# Fitting a nanobody to a DUF971 protein

The surface this nanobody covers is a patchwork of helices, loops and strands, with hydrophobic side chains bordered by polar groups and exposed backbone. It belongs to a DUF971 domain-containing protein from Chloroflexota. All structures here are computed, and changes in binding come from a model's judgment of each interface, with nothing measured.

Target: MRVPLSLRGVLLRTYRPVEITADRTVSQLVIRWDDGHVSRYPFSLLRDACPCAECRGGHEKMSSEPDELVFSLPIVDSPAKRMRKLEAVGSYAITIEWEDGHHFGIYNWSYLRALCPCMECRFGQQAA

Starting nanobody: EVQLVESGGGLVQAGGSLRLSCVASGIGSNYGVMAWYRQPPGNERDWVATILSKGTKYADSVKGRFTVSRDNAKNTLYLQMNSLEPEDTATYYCWDLYNVIWGQGTLVTVSS

Predicted complex (target, then binder):
Amino acid sequence: MRVPLSLRGVLLRTYRPVEITADRTVSQLVIRWDDGHVSRYPFSLLRDACPCAECRGGHEKMSSEPDELVFSLPIVDSPAKRMRKLEAVGSYAITIEWEDGHHFGIYNWSYLRALCPCMECRFGQQAA
Amino acid sequence: EVQLVESGGGLVQAGGSLRLSCVASGIGSNYGVMAWYRQPPGNERDWVATILSKGTKYADSVKGRFTVSRDNAKNTLYLQMNSLEPEDTATYYCWDLYNVIWGQGTLVTVSS
């Protein structure tokens, strides 16, 4: 048996959304991924985890991974945590504009997948 | 339907201990990051602790006295409360961030 080139690519796991829904009635972003996984993000979590330099506390604190402490923050309803606009950035990310005017975060797919608050993503520990 | 049910609350003397349980049940097994909150009488709901992959994060007011643990086989989150103070009097709630749901709460009363 020969290993196809596509199997070599699986070792560098990348996930792509097949569907993204912003549900304002429950204030959640829902992403269904190409591996069948479903992620749900309260808008408050997305704002607290905004990856831009301002929200991270400076350029030196920028990271491709979410700060795990965001999961301990309370869910809050305020203009800063209400989604005004959701837009694609190329084929690799979304950007979110909030009702307080903040719009600087670029949420790429790996960041969003790492931010999924489900038990599997937080505690599963298995390599895909 | 996902449900969170807390238990183990009650009346305890200052300096005492209680262990709370939160059982998660329902259709599917897709729960998320879980946390304990508490609501003192007449006050807002305050964060107590969140279990994270790198360890549990605690509010400063409970550090060293409260310990969170989890039994994944039973879908149960525990809160061990030691050295209880009257200021710990509250309804204690379990929280699931993924489903955005609260339990019904369990009342803890600490008498002086």

Numbering is sequential along each chain, rather than by an antibody scheme. Initially, the binder's CDR1 lies along target residues 117–122, CDR2 meets residues 68–72, and CDR3 reaches the strands around Val38 and Pro42. Each variant is compared with the parent, the best design so far.

## 1. What does Val33Pro + Lys57Arg + Leu97Tyr do?

Prediction: The variant underperforms badly in silico, with no reliable docked structure. In the parent, CDR1's Val33 forms a backbone hydrogen bond with target Pro117, CDR2's Lys57 rests on Leu69, and CDR3's Leu97 sits among hydrophobic residues. Proline lacks a backbone NH and could break that bond, though no swap is isolated here.

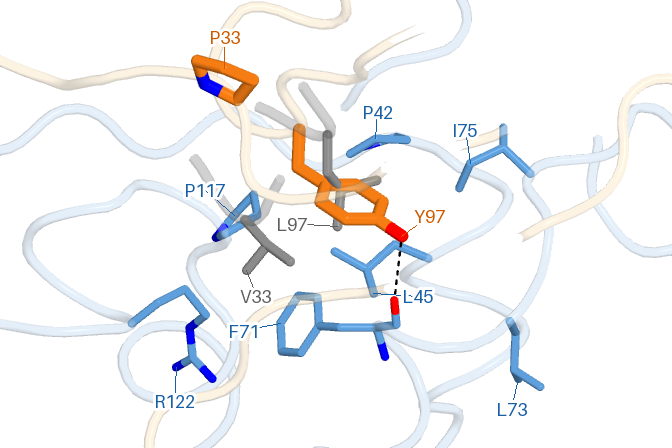
Leu97Tyr and Val33Pro near target Phe71 and Pro117, with old side chains gray, new ones orange and target residues blue. Here and below, any dashes link polar atoms that lie close in one sampled model; some don't hold up in repeat predictions, and the text doesn't count them.

## 2. How does Leu97Met fare?

Prediction: Predicted affinity rises, and this variant becomes the parent. Methionine keeps leucine's contacts with target Pro42, Phe71 and Pro117 but trades Ile75 for Leu45. Its longer, flexible chain probably reaches further into this hydrophobic pocket. Elsewhere, binder Tyr98 gains packing against target Val38, while binder Lys54 loses its backbone hydrogen bond to Glu68.

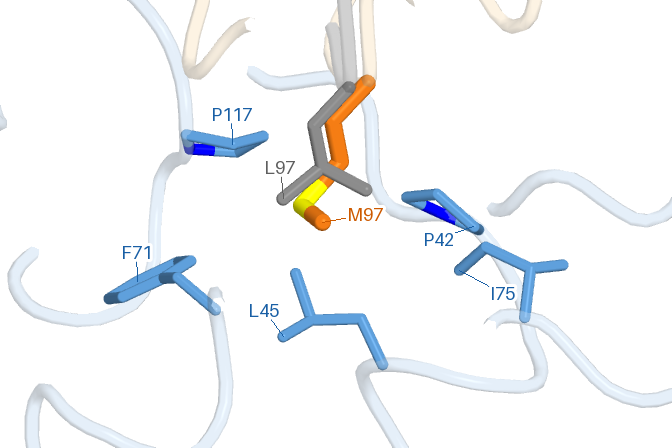
Leu97Met among target Pro42, Leu45, Phe71, Ile75 and Pro117.

## 3. What follows from Gly32Tyr + Val33Asp + Leu52Lys?

Prediction: Modelled affinity falls sharply, and no dependable complex emerges. The parent's Val33 and CDR2 residue Leu52 both lean on target Phe71, so these swaps bring charges to a nonpolar ring. Tyrosine also adds bulk where Gly32 skims target residues 117–119. Any of these could be responsible.

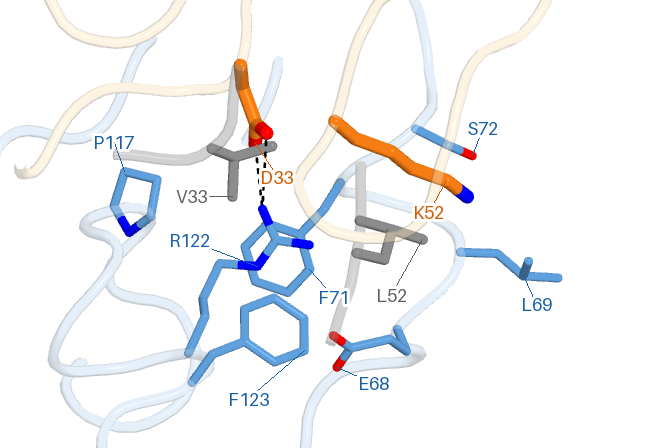
Val33Asp and Leu52Lys with target Glu68, Phe71, Pro117 and Arg122.

## 4. What about Tyr31Arg?

Prediction: It underperforms the parent in silico. Tyr31 in CDR1 makes a backbone-to-backbone hydrogen bond with target Met119, whereas arginine only grazes that residue. The side chain may help position the loop for this bond. New contact between binder Tyr98 and target Cys116 apparently does not compensate.

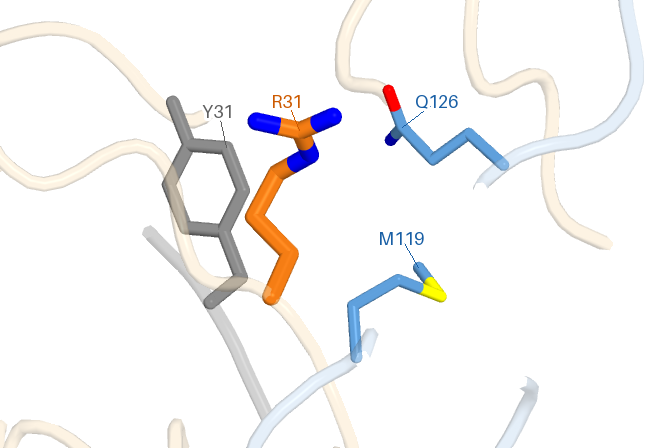
Tyr31Arg beside target Met119 and Gln126.

## 5. What is the effect of Ile51Asn?

Prediction: Computed affinity is essentially unchanged, and the parent stays. Both isoleucine and asparagine at this CDR2 position merely brush target Phe123, so there is probably little packing to lose.

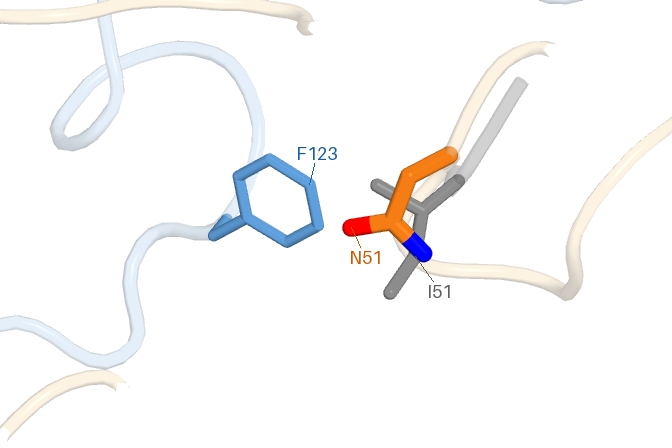
Ile51Asn beside target Phe123.

## 6. How does Leu52Trp compare?

Prediction: It comes out about level in silico and is not carried forward. Tryptophan keeps leucine's contact with target Phe71, extends to Leu69 and Ser72, and hydrogen-bonds to Glu68. Other binder residues gain contacts too, although Lys57 leaves Leu69. The added contacts do not explain the flat result.

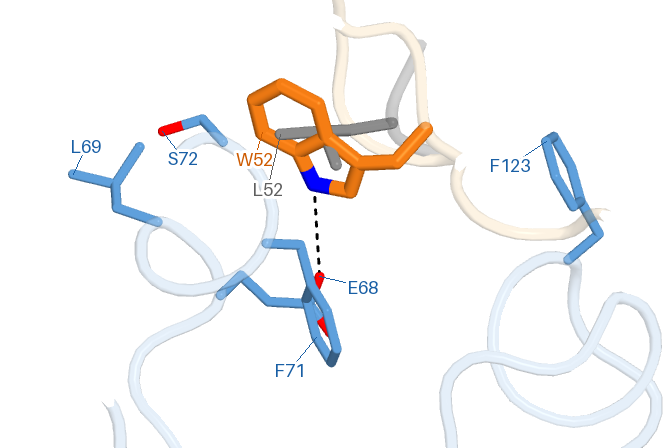
Leu52Trp with target Glu68, Leu69, Phe71 and Ser72.

## 7. What happens with Val33Trp?

Prediction: Predicted affinity drops steeply, and the binder cannot be placed with confidence. Valine nestles against target Phe71, Pro117 and Arg122 while its backbone bonds to Pro117. Tryptophan is also hydrophobic, so the likely problem is size: its rings may force the two backbones apart.

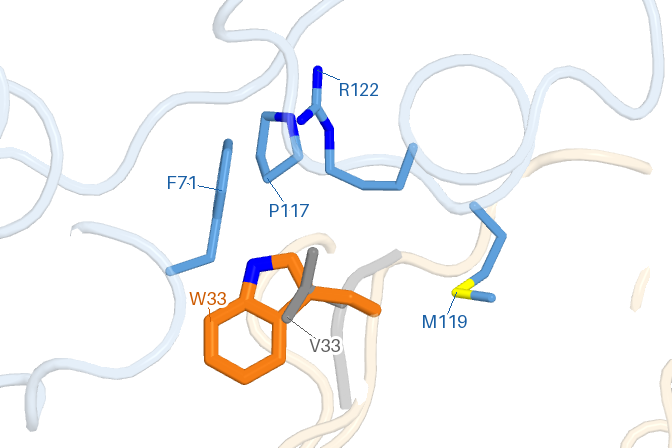
Val33Trp among target Phe71, Pro117, Met119 and Arg122.

## 8. What does Tyr31Ile + Ser53Phe + Tyr98Phe do?

Prediction: This variant underperforms by a wide margin in silico, leaving its placement uncertain. In the parent, CDR2's Ser53 hydrogen-bonds to target Glu68 and the Arg122 backbone, while CDR3's Tyr98 bonds to the Val38 backbone. Phenylalanine removes the hydroxyl at both positions, and isoleucine might disturb the binder's backbone bond to Met119. Their effects cannot be separated.

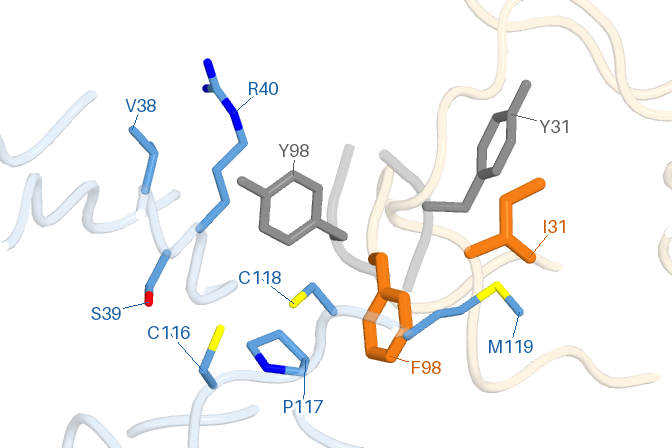
Tyr98Phe and Tyr31Ile near target Val38, Arg40, Pro117 and Met119.

## 9. How does Thr50Ile + Leu52Lys + Met97Phe fare?

Prediction: Modelled affinity falls far below the parent's, without a trustworthy pose. CDR2's Thr50, which touches target Ser72, loses its hydroxyl; a charge replaces Leu52 against Phe71; and a rigid ring replaces Met97 in the pocket. Leu52Lys also appeared in variant 3, making it a suspect, but it is never tested alone.

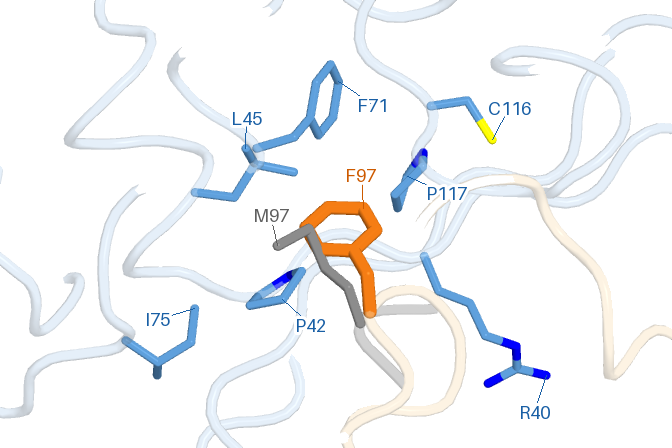
Met97Phe laid onto the parent's pose, among target Pro42, Leu45, Phe71 and Pro117.

## 10. What about Tyr31Arg + Ile51Thr + Tyr98Trp?

Prediction: It heavily underperforms in silico, and no convincing complex forms. Tyr31Arg was already unfavorable alone, and Ile51 makes only glancing contact with target Phe123. Tryptophan may add to the loss by fitting poorly where Tyr98 lies between target residues 38–40 and Pro117.

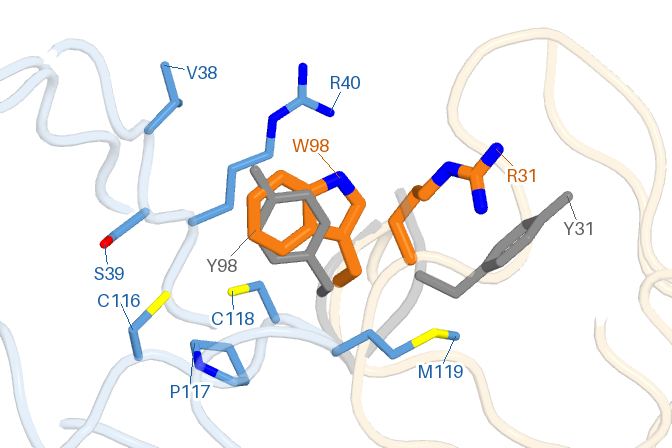
Tyr98Trp and Tyr31Arg near target Val38, Arg40, Pro117 and Met119.

## 11. What is the effect of Tyr98Val?

Prediction: Computed affinity falls a long way, with no credible docking. Tyr98 bridges the target's Val38–Arg40 strand and the loop holding Pro117 and Cys118, hydrogen-bonding to the Val38 backbone. Valine has neither the ring nor the hydroxyl, suggesting that this site needs tyrosine's reach, its polar tip, or both.

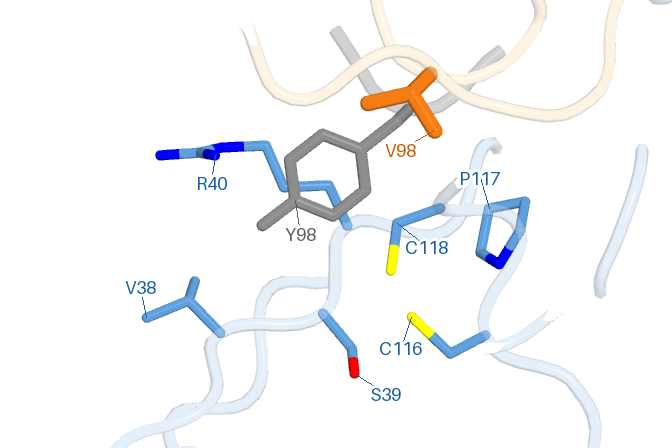
Tyr98Val with target Val38, Ser39, Arg40, Pro117 and Cys118.

## 12. What follows from Thr56Ala + Lys57Arg + Met97Phe?

Prediction: The variant strongly outperforms the parent in silico and replaces it, carrying all three swaps forward. Phe97 keeps target Leu45, Phe71 and Pro117 and exchanges Pro42 for Ile75, plausibly filling the pocket better. Arg57 stays on Leu69 and turns lysine's simple contact with Ser72 into a hydrogen bond. CDR2 position 56 has no consistent target contact before or after.

Binder framework residue Tyr37 now touches Ile75 and bonds to the Leu73 backbone, while Thr50 shifts from Ser72 to bond with the Phe71 backbone. Binder Val33 loses its packing on Pro117, and Tyr98 its backbone bond to Gln28. No single swap can take the credit, but Arg57 and Phe97 are evidently acceptable in this setting, despite variants 1 and 9.

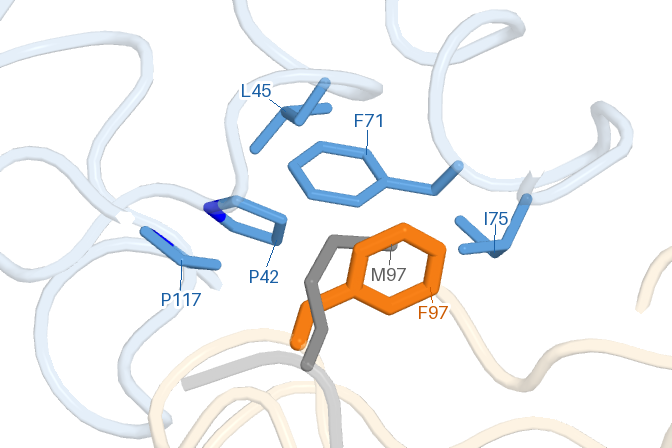
Met97Phe among target Pro42, Leu45, Phe71, Ile75 and Pro117.

## 13. How does Gly32Asn + Val33Ile + Thr50Ile compare?

Prediction: Predicted affinity falls drastically, and the binding position is unresolved. Isoleucine cannot supply Thr50's side-chain hydrogen bond to the target's Phe71 backbone. Enlarging Gly32 and Val33 may also crowd CDR1 against Pro117, though the cause remains open.

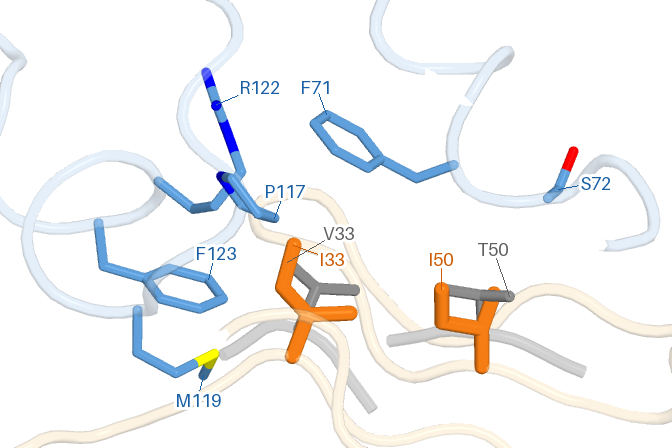
Val33Ile and Thr50Ile near target Phe71, Ser72, Pro117 and Arg122.

## 14. What happens with Gly32Leu + Thr50Ser + Phe97Trp?

Prediction: It underperforms greatly in silico. Trp97 keeps the pocket contacts and adds target Pro42. Ser50 retains its hydrogen bond but no longer packs against Phe71, and binder Val33 and Leu52 also leave that residue. Leu32 grazes only Met119, and Val33's backbone bond to Pro117 disappears. Extra bulk at 32 or 97 may be prying the surfaces apart.

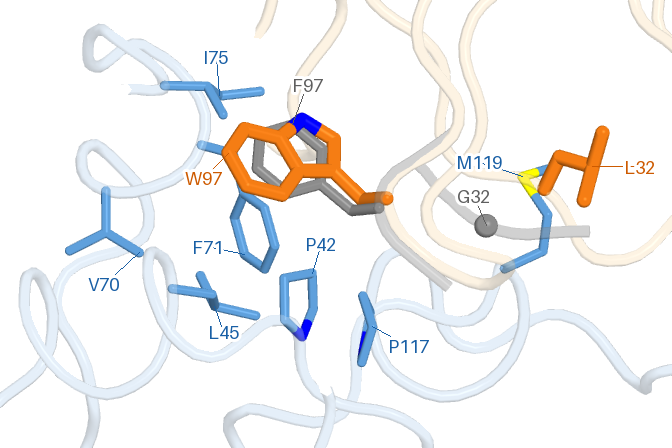
Phe97Trp and Gly32Leu near target Pro42, Phe71, Pro117 and Met119.

## 15. What does Leu52Asn + Ser53Asp + Arg57Gly do?

Prediction: Modelled affinity plunges, and no reliable arrangement is found. Asparagine replaces Leu52's nonpolar surface against target Phe71, and glycine removes the side chain that reaches Leu69 and Ser72. Aspartate puts a negative charge where Ser53 bonds to the negative Glu68. Each could contribute.

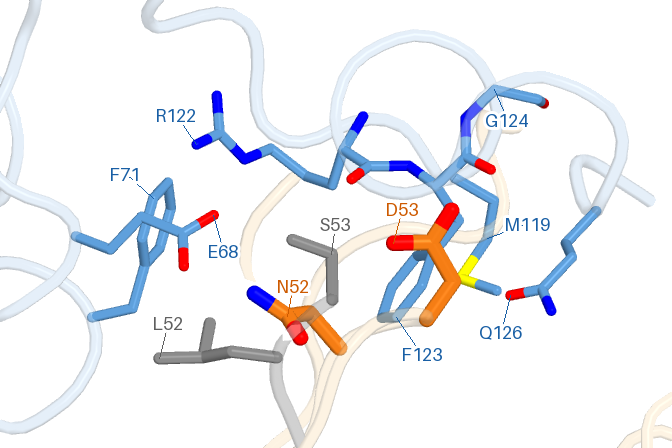
Leu52Asn and Ser53Asp laid onto the parent's pose, near target Glu68, Phe71 and Phe123.

## 16. How does Thr50Met + Ser53Glu + Phe97Tyr fare?

Prediction: The variant severely underperforms in silico, with its docking in doubt. Methionine lacks the hydroxyl that Thr50 offers the target's Phe71 backbone, glutamate may repel Glu68, and tyrosine brings a polar group to the hydrophobic pocket. The blame cannot be divided.

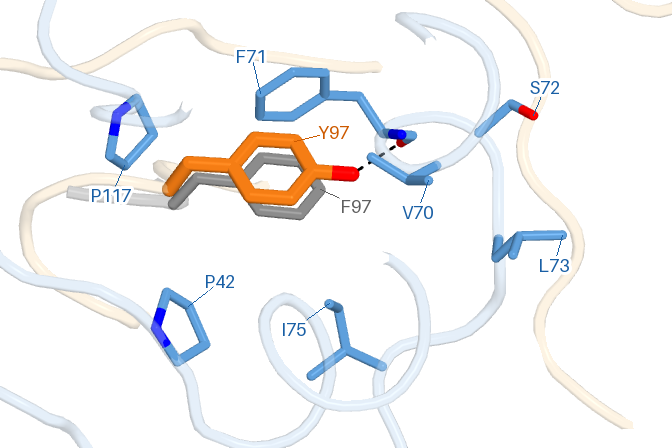
Phe97Tyr with target Pro42, Phe71, Ile75 and Pro117.

## Which design comes out on top?

Variant 12 is the best overall and far outperforms the start in silico, with a confidently modelled interface. Its net changes are Thr56Ala + Lys57Arg + Leu97Phe.

Final nanobody: EVQLVESGGGLVQAGGSLRLSCVASGIGSNYGVMAWYRQPPGNERDWVATILSKGARYADSVKGRFTVSRDNAKNTLYLQMNSLEPEDTATYYCWDFYNVIWGQGTLVTVSS

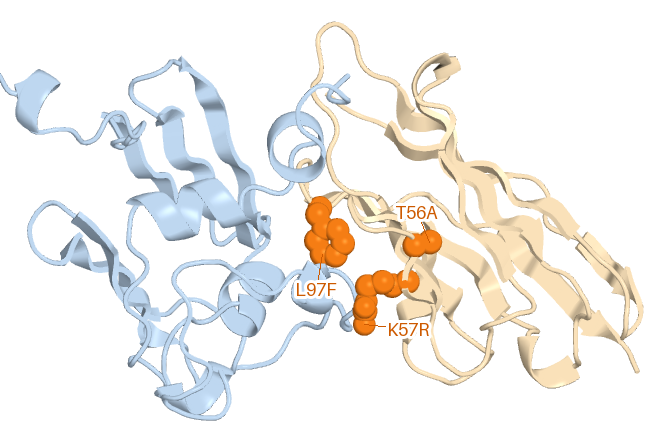
The final complex, with the target pale blue, the binder pale orange and side chains that differ from the start as orange spheres.

## What does this target want from a binder?

The predictions favor a sizeable nonpolar side chain at binder position 97, against target Leu45, Phe71, Ile75 and Pro117. Methionine improves on leucine, and phenylalanine features in the best design. They also favor Tyr98 spanning strand and loop, compact Val33 bonded to the Pro117 backbone, and Tyr31 bonded to the Met119 backbone.

In CDR2, the best model uses small hydroxyl-bearing residues, Thr50 and Ser53, to bond with the target's Phe71 backbone and Glu68, and the long Arg57 to reach Ser72. Framework Tyr37 bonds to the Leu73 backbone. Position 52 accepts leucine or tryptophan against Phe71, and position 51 tolerates asparagine.

The clearest swaps to avoid are Val33Trp, Tyr98Val and, less severely, Tyr31Arg. On evidence from combined swaps only, the predictions also discourage enlarging Gly32, replacing Thr50, placing polar residues at 52 or acidic ones at 53, and using tyrosine or tryptophan at 97.